Scientist: The target is a gamma-glutamylcyclotransferase AIG2-like domain-containing protein from Hymenobacter.

Target sequence: MLGHLQFRALSPDEQTAYVFIYGTYLAQRYELEYGINLYHLDTFFCEVWVCQVQSEVVRLRSFTSRQPLLPYAALVRLPAL

Starting nanobody binder, numbered sequentially: QVQLVESGGGLVRPGGSLRLSCAASGSTLRFYVFGWYRQAPGKQRELVARILGESIIDYADSVKGRFTISRDNAKNAVYLQMNSLKPEDTAVYYCNARDVRRALDDYWGQGTQVTVSS

Computed backbone of the complex, before any changes:
């Protein structure tokens, strides 16, 4: 498994592929026209933002802090890092 | 739309080598995760090798050190070099591609037979 810094050195397409192959899906949330899927990747988390109109991945947001998890805490139990 | 065509299968003796090719047409290959899978009679299809981008490669434990996956985006091609072949490697080999930007649609080739036998 890659560490967070090694993961962030990947291209956006490689990051997306890595998350889908090695990530553990945890939760989903929505903002406007985006579906946002949360994945756990051993030592960090990653959100995959999907435009629901075009069904395309448009953004990844990876993090180790707990603040970005707050929108999910009311919905599911989340693993510790 | 992506179409995948495998080639390079055949009959080979134990210890021999084969090189499988997967030619892709339609879309550019740079957005796809590529894999080689195999299915022996009476068994489930299993992953043999997968390549993500240029550097993230997985092999099944049974083929590590003997098989090498590679890609050539300029030629829209993916390869599987199979060395030190064993009778247990006998199967139909399938190329698989995934479009990571468009909701992970899977594409499969028709398969190519590899037979390792004396």

All structures and binding outcomes here are predictions, with no measurements behind them.

Does Arg101→Trp, in the binder's CDR3 loop, hurt binding?

Colleague: Yes, predicted binding weakens. Neither version has a reliable placement on the target, so contacts cannot say why.

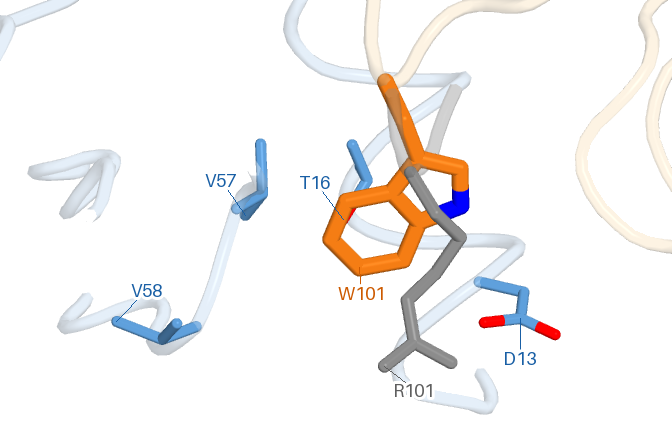
Arg101→Trp with target Asp13, Thr16 and Val57, showing the old side chain in gray, the new in orange and target residues in blue. Throughout, dashed lines are the polar contacts of just the one model drawn; the text follows the consensus of the predictions, so the two can differ.

Scientist: With Arg50→Ser/Ile56→Val in CDR2 and Arg101→Gly, is the binder less sticky?

Colleague: Yes, it is predicted to be less sticky. All three side chains shrink, but the binding geometry stays uncertain and the loss unexplained.

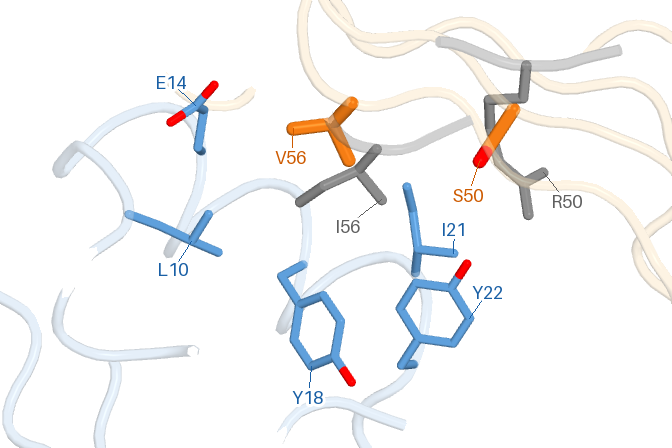
Arg50→Ser/Ile56→Val with target Glu14, Tyr18, Ile21 and Tyr22.

Scientist: Does Val33→Met/Ile56→Trp/Asp58→Trp, spanning CDR1 and CDR2, leave affinity intact?

Colleague: No, computed affinity drops. The added hydrophobic bulk yields no dependable complex to interpret.

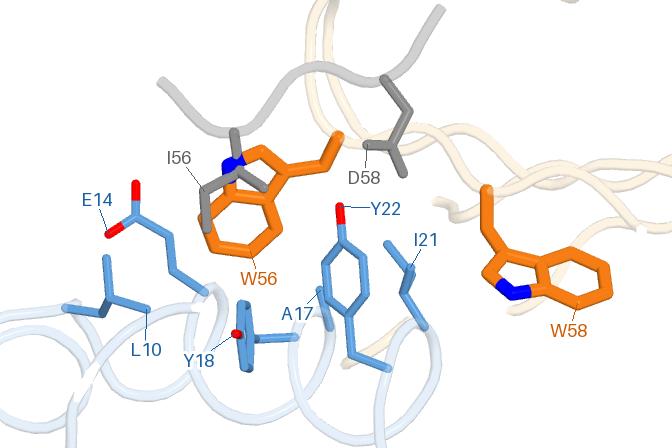
Ile56→Trp/Asp58→Trp with target Glu14, Tyr18, Ile21 and Tyr22.

Scientist: Does Asp58→Phe alone hurt?

Colleague: Yes, modelled binding suffers. An aromatic ring replaces a negative charge, again without a trustworthy pose to supply a reason.

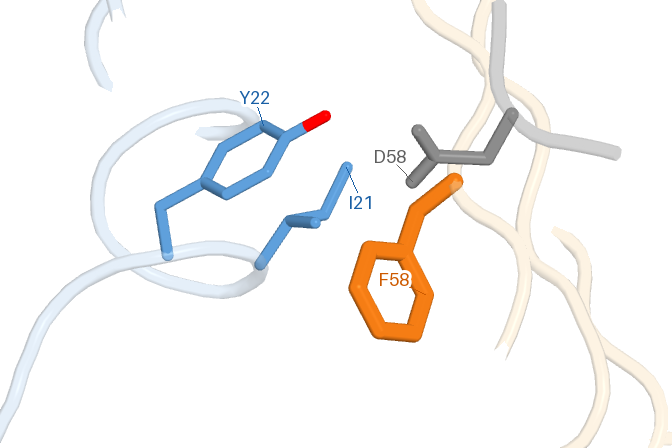
Asp58→Phe with target Ile21 and Tyr22.

Scientist: Does Leu104→Ile in CDR3 make it less sticky?

Colleague: No, it is predicted to be about equally sticky. The swap only moves a branch, and placement remains unresolved. The starting sequence is still the working design.

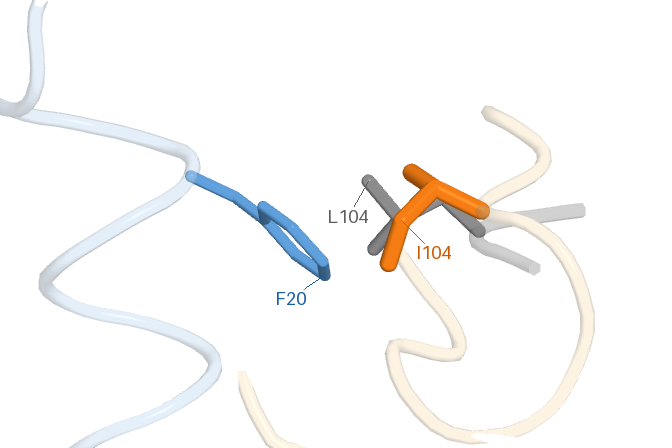
Leu104→Ile with target Phe20.

Scientist: Does affinity survive Val33→Ile/Leu52→Phe/Ala103→Leu, one mutation in each loop?

Colleague: Predicted affinity actually rises greatly, and a credible pose emerges. Binder Ile33 rests against Ala17, Phe20 and Ile21 on a target helix, while binder Phe52 covers that helix's Asp13, Glu14 and Ala17. Binder Leu103 grazes target strand residues Val50 and Ser55. Larger nonpolar side chains plausibly fill out the fit, though no single mutation can take the credit. This becomes the working design.

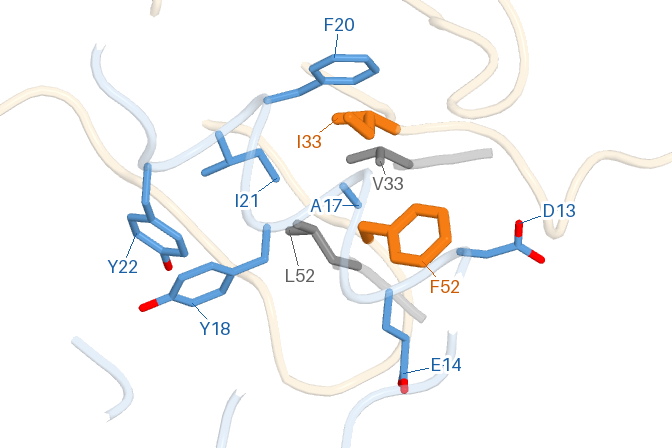
Val33→Ile/Leu52→Phe with target Asp13, Glu14, Ala17, Phe20 and Ile21.

Scientist: Does adding Arg98→Phe in CDR3 hurt?

Colleague: No, predicted binding is essentially unchanged. The arginine has no lasting target contact, whereas the new ring lies against target Phe20. That pairing is not enough here, and the mutation is set aside.

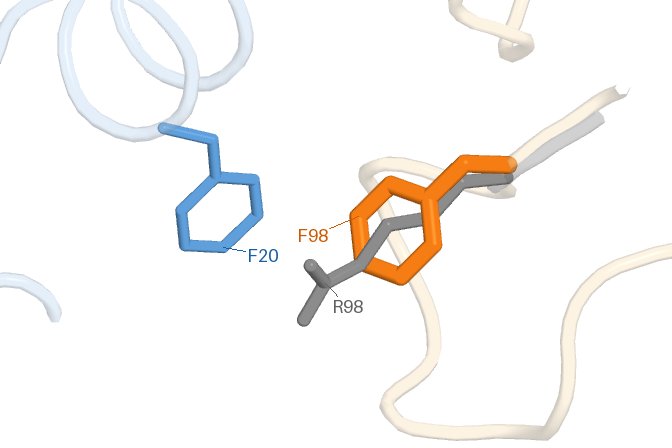
Arg98→Phe with target Phe20.

Scientist: What about Arg98→Phe together with Arg30→Gly in CDR1? Less sticky?

Colleague: No, stickier in the prediction. Binder Phe98 again meets target Phe20, and binder Arg101 gains a salt bridge to target Asp13. Meanwhile binder Phe31 loosens from target Asp13, Ile33 leaves target Phe20, and Arg102 loses its salt bridge to target Glu56.

Arg30→Gly is what separates this from the previous trial, yet neither residue there holds the target. Its effect is presumably indirect, perhaps through loop flexibility, and may depend on Phe98. Both mutations join the working design.

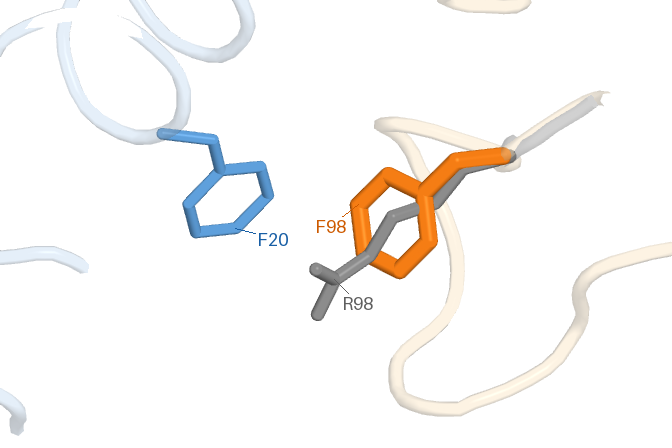
Arg98→Phe with target Phe20.

Scientist: Is affinity preserved with Phe31→His/Ile33→Phe/Arg50→Ile?

Colleague: No, computed affinity falls sharply, and the pose becomes unreliable. In the working design, binder Phe31 only brushes target Asp13, but Ile33 contacts target Ala17 and Ile21, and Arg50 both leans on target Ile21 and hydrogen-bonds to its backbone. An isoleucine side chain cannot make that bond, and a ring at 33 may crowd the helix. This trial cannot separate those possibilities.

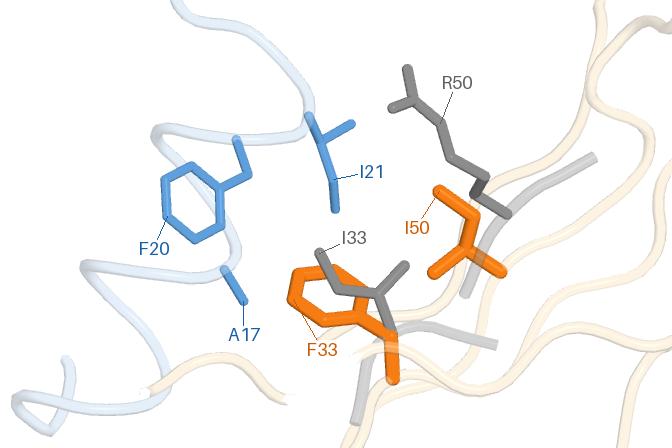
Ile33→Phe/Arg50→Ile with target Ala17, Phe20 and Ile21.

Scientist: Does Ile33→Leu by itself hurt binding?

Colleague: Yes, predicted binding weakens. Leucine keeps the contact with target Ile21 but misses Ala17. The hydrogen bonds from binder Arg50 to target Ile21 and between the backbones of binder Leu103 and target Ser55 also disappear. Since the two side chains are isomers, shape appears to matter: isoleucine's branch near the backbone may seat the helix better.

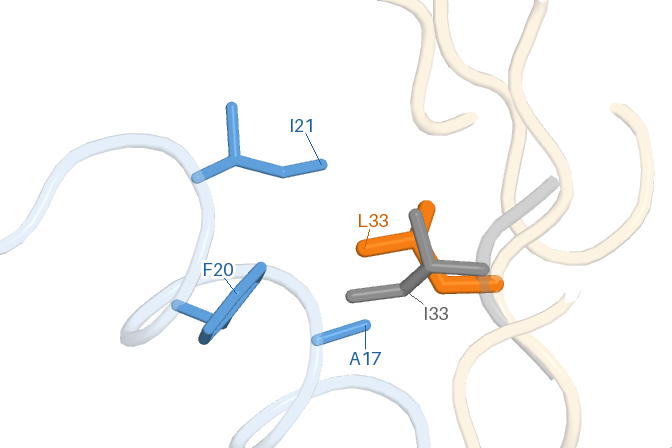
Ile33→Leu with target Ala17, Phe20 and Ile21.

Scientist: Does the binder lose stickiness with Asp58→Ile/Arg102→Leu/Leu103→Ile?

Colleague: Yes, it is expected to stick less well. Binder Ile58 keeps the aspartate's contact with target Ile21 and adds Tyr22. Leu102 still touches target Glu56, but without a complementary charge. Ile103 retains target Val50 and the backbone bond to Ser55, yet loses Phe20.

Elsewhere, binder Phe31, Ile33 and Ile56 gain packing on target Asp13, Phe20 and Ile21, respectively. However, binder Arg50 lets go of target Ile21, and Arg101 loses its salt bridge. The extra packing seemingly fails to repay these losses, so the working design stands.

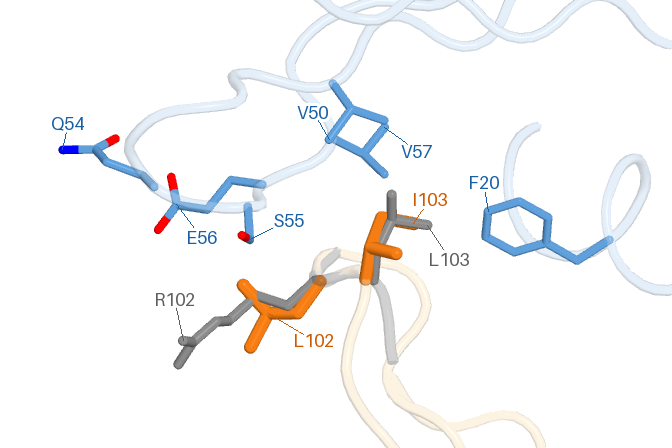
Arg102→Leu/Leu103→Ile with target Phe20, Val50, Ser55 and Glu56.

Scientist: Does Arg50→Phe/Ile56→Tyr/Arg102→Thr leave affinity intact?

Colleague: No, predicted affinity plunges, and no convincing pose remains. Beforehand, binder Ile56 fits against target Glu14 and Tyr22, and Arg102 against target Glu56. Phenylalanine cannot reproduce Arg50's hydrogen bond, tyrosine may be too bulky, and threonine is short and uncharged. Any of these could contribute.

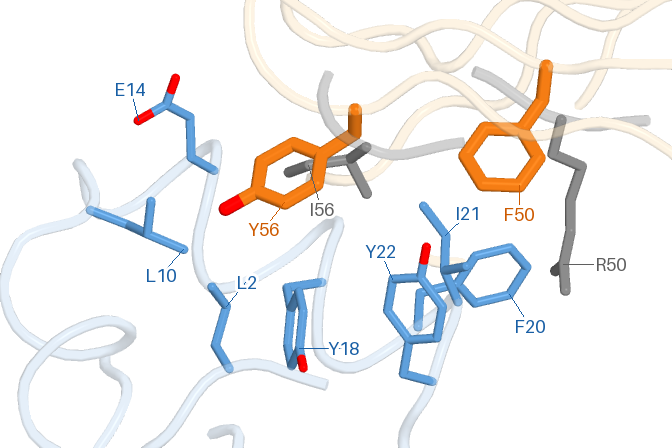
Arg50→Phe/Ile56→Tyr with target Glu14, Tyr18, Ile21 and Tyr22.

Scientist: Is Phe52→Leu/Phe98→Tyr/Leu104→Gly harmful?

Colleague: Yes, modelled binding is far weaker, with the placement in doubt. The binder gives up the ring covering target Asp13, Glu14 and Ala17, and adds a hydroxyl to the ring that meets target Phe20. Binder Leu104 has no stable contact to lose, though glycine could loosen CDR3. Leucine at 52 also appears in the early, unresolved designs, which suggests a role for that ring without proving it.

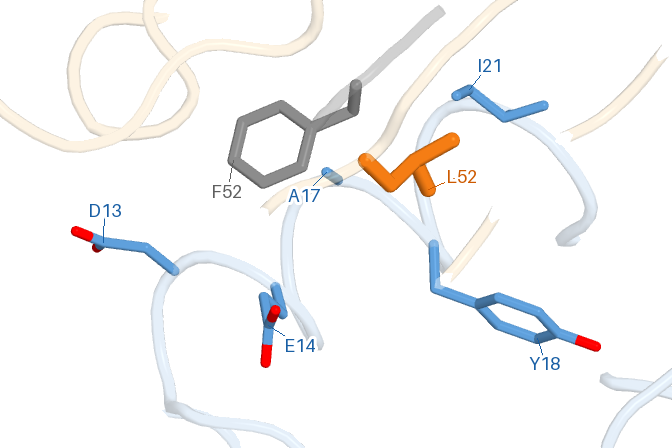
Phe52→Leu with target Asp13, Glu14 and Ala17.

Scientist: Is the Phe52→Ile/Asp58→Arg/Arg101→Tyr variant less sticky?

Colleague: Yes, much less by prediction, and its pose is uncertain. The ring at 52 goes again, and the charge touching target Ile21 reverses. Binder Arg101 normally packs against target Asp13, forms a salt bridge with it, and bonds backbone to backbone with target Val57. Tyrosine cannot supply that salt bridge, though the blame may be shared.

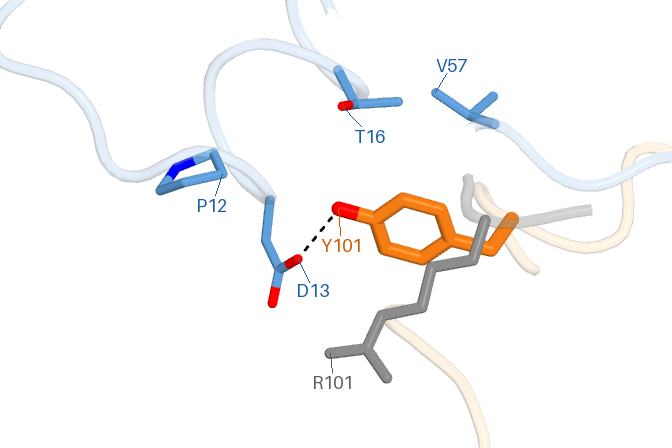
Arg101→Tyr with target Asp13, Thr16 and Val57.

Scientist: Does affinity hold with Phe31→Ser in CDR1?

Colleague: Computed affinity actually increases. Both side chains merely skim target Asp13, while binder Arg102 gains a hydrogen bond to the backbone of target Gln54. A small polar residue may suit this acidic edge better than a poorly buried ring, although the local contacts do not settle it. Ser31 enters the working design.

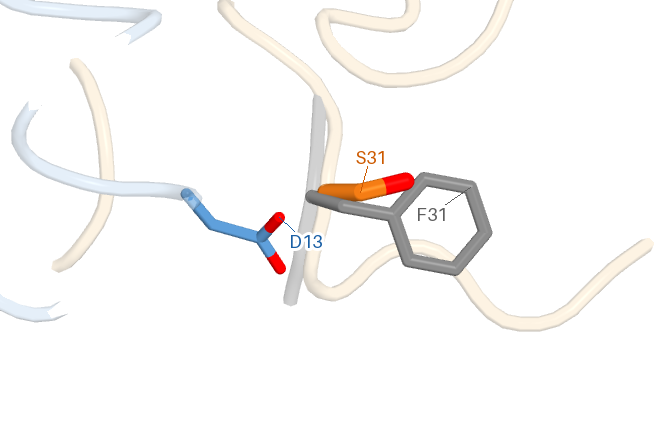
Phe31→Ser with target Asp13.

Scientist: Does Thr28→Asn/Glu54→Asp/Asp106→Asn, in CDR1, CDR2 and CDR3 respectively, hurt binding?

Colleague: No, it is predicted to help, and all three are kept. None of these positions steadily touches the target before or after. Binder Leu104 now rests on target Ser55, while Arg102 loses its bond to target Gln54. Loop adjustment or the removal of a negative charge might contribute, but the contacts offer no clear explanation.

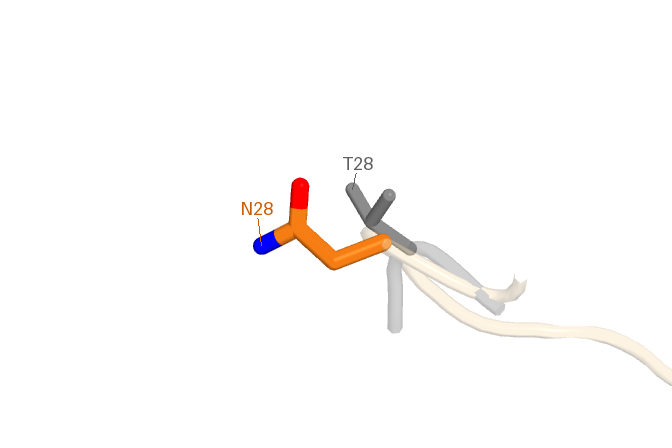
The binder around Thr28→Asn, with no target residue close enough to draw.

Scientist: Which design is best overall?

Colleague: That latest working design, which has a confidently modelled interface and far better predicted binding than the start.

Its sequence: QVQLVESGGGLVRPGGSLRLSCAASGSNLGSYIFGWYRQAPGKQRELVARIFGDSIIDYADSVKGRFTISRDNAKNAVYLQMNSLKPEDTAVYYCNAFDVRRLLDNYWGQGTQVTVSS

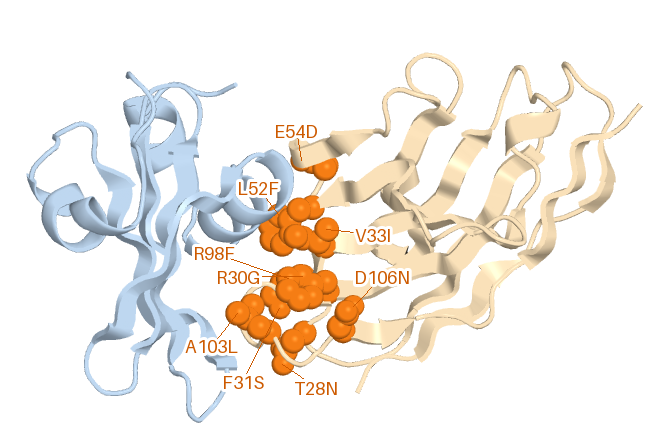
The final complex, with the target pale blue, the binder pale orange and side chains differing from the start as orange spheres.

Scientist: What does this target want from a binder?

Colleague: The predictions favor closely fitted nonpolar side chains along the target's helix. On the binder, that means Ile33 against Ala17 and Ile21, an aromatic Phe52 over Asp13, Glu14 and Ala17, and Ile56 against Glu14, Tyr18, Ile21 and Tyr22. Binder Phe98, Val100 and Leu103 gather around target Phe20, with Leu103 also reaching Val50 and Val57.

They also favor polar anchors. Binder Arg50 hydrogen-bonds to the backbone of target Ile21, and Arg101 and Arg102 form salt bridges with target Asp13 and Glu56. The backbones of binder Arg101 and Leu103 pair with target Val57 and Ser55, and that of binder Ile57 bonds to target Tyr22. At the margins, small residues at binder positions 30 and 31 do well.

The predictions argue against leucine at 33 and against replacing those arginines, Phe52 or Asp58, although most of that evidence comes from combined mutations. Extra hydrophobic contact is a poor bargain when the polar anchors are lost with it.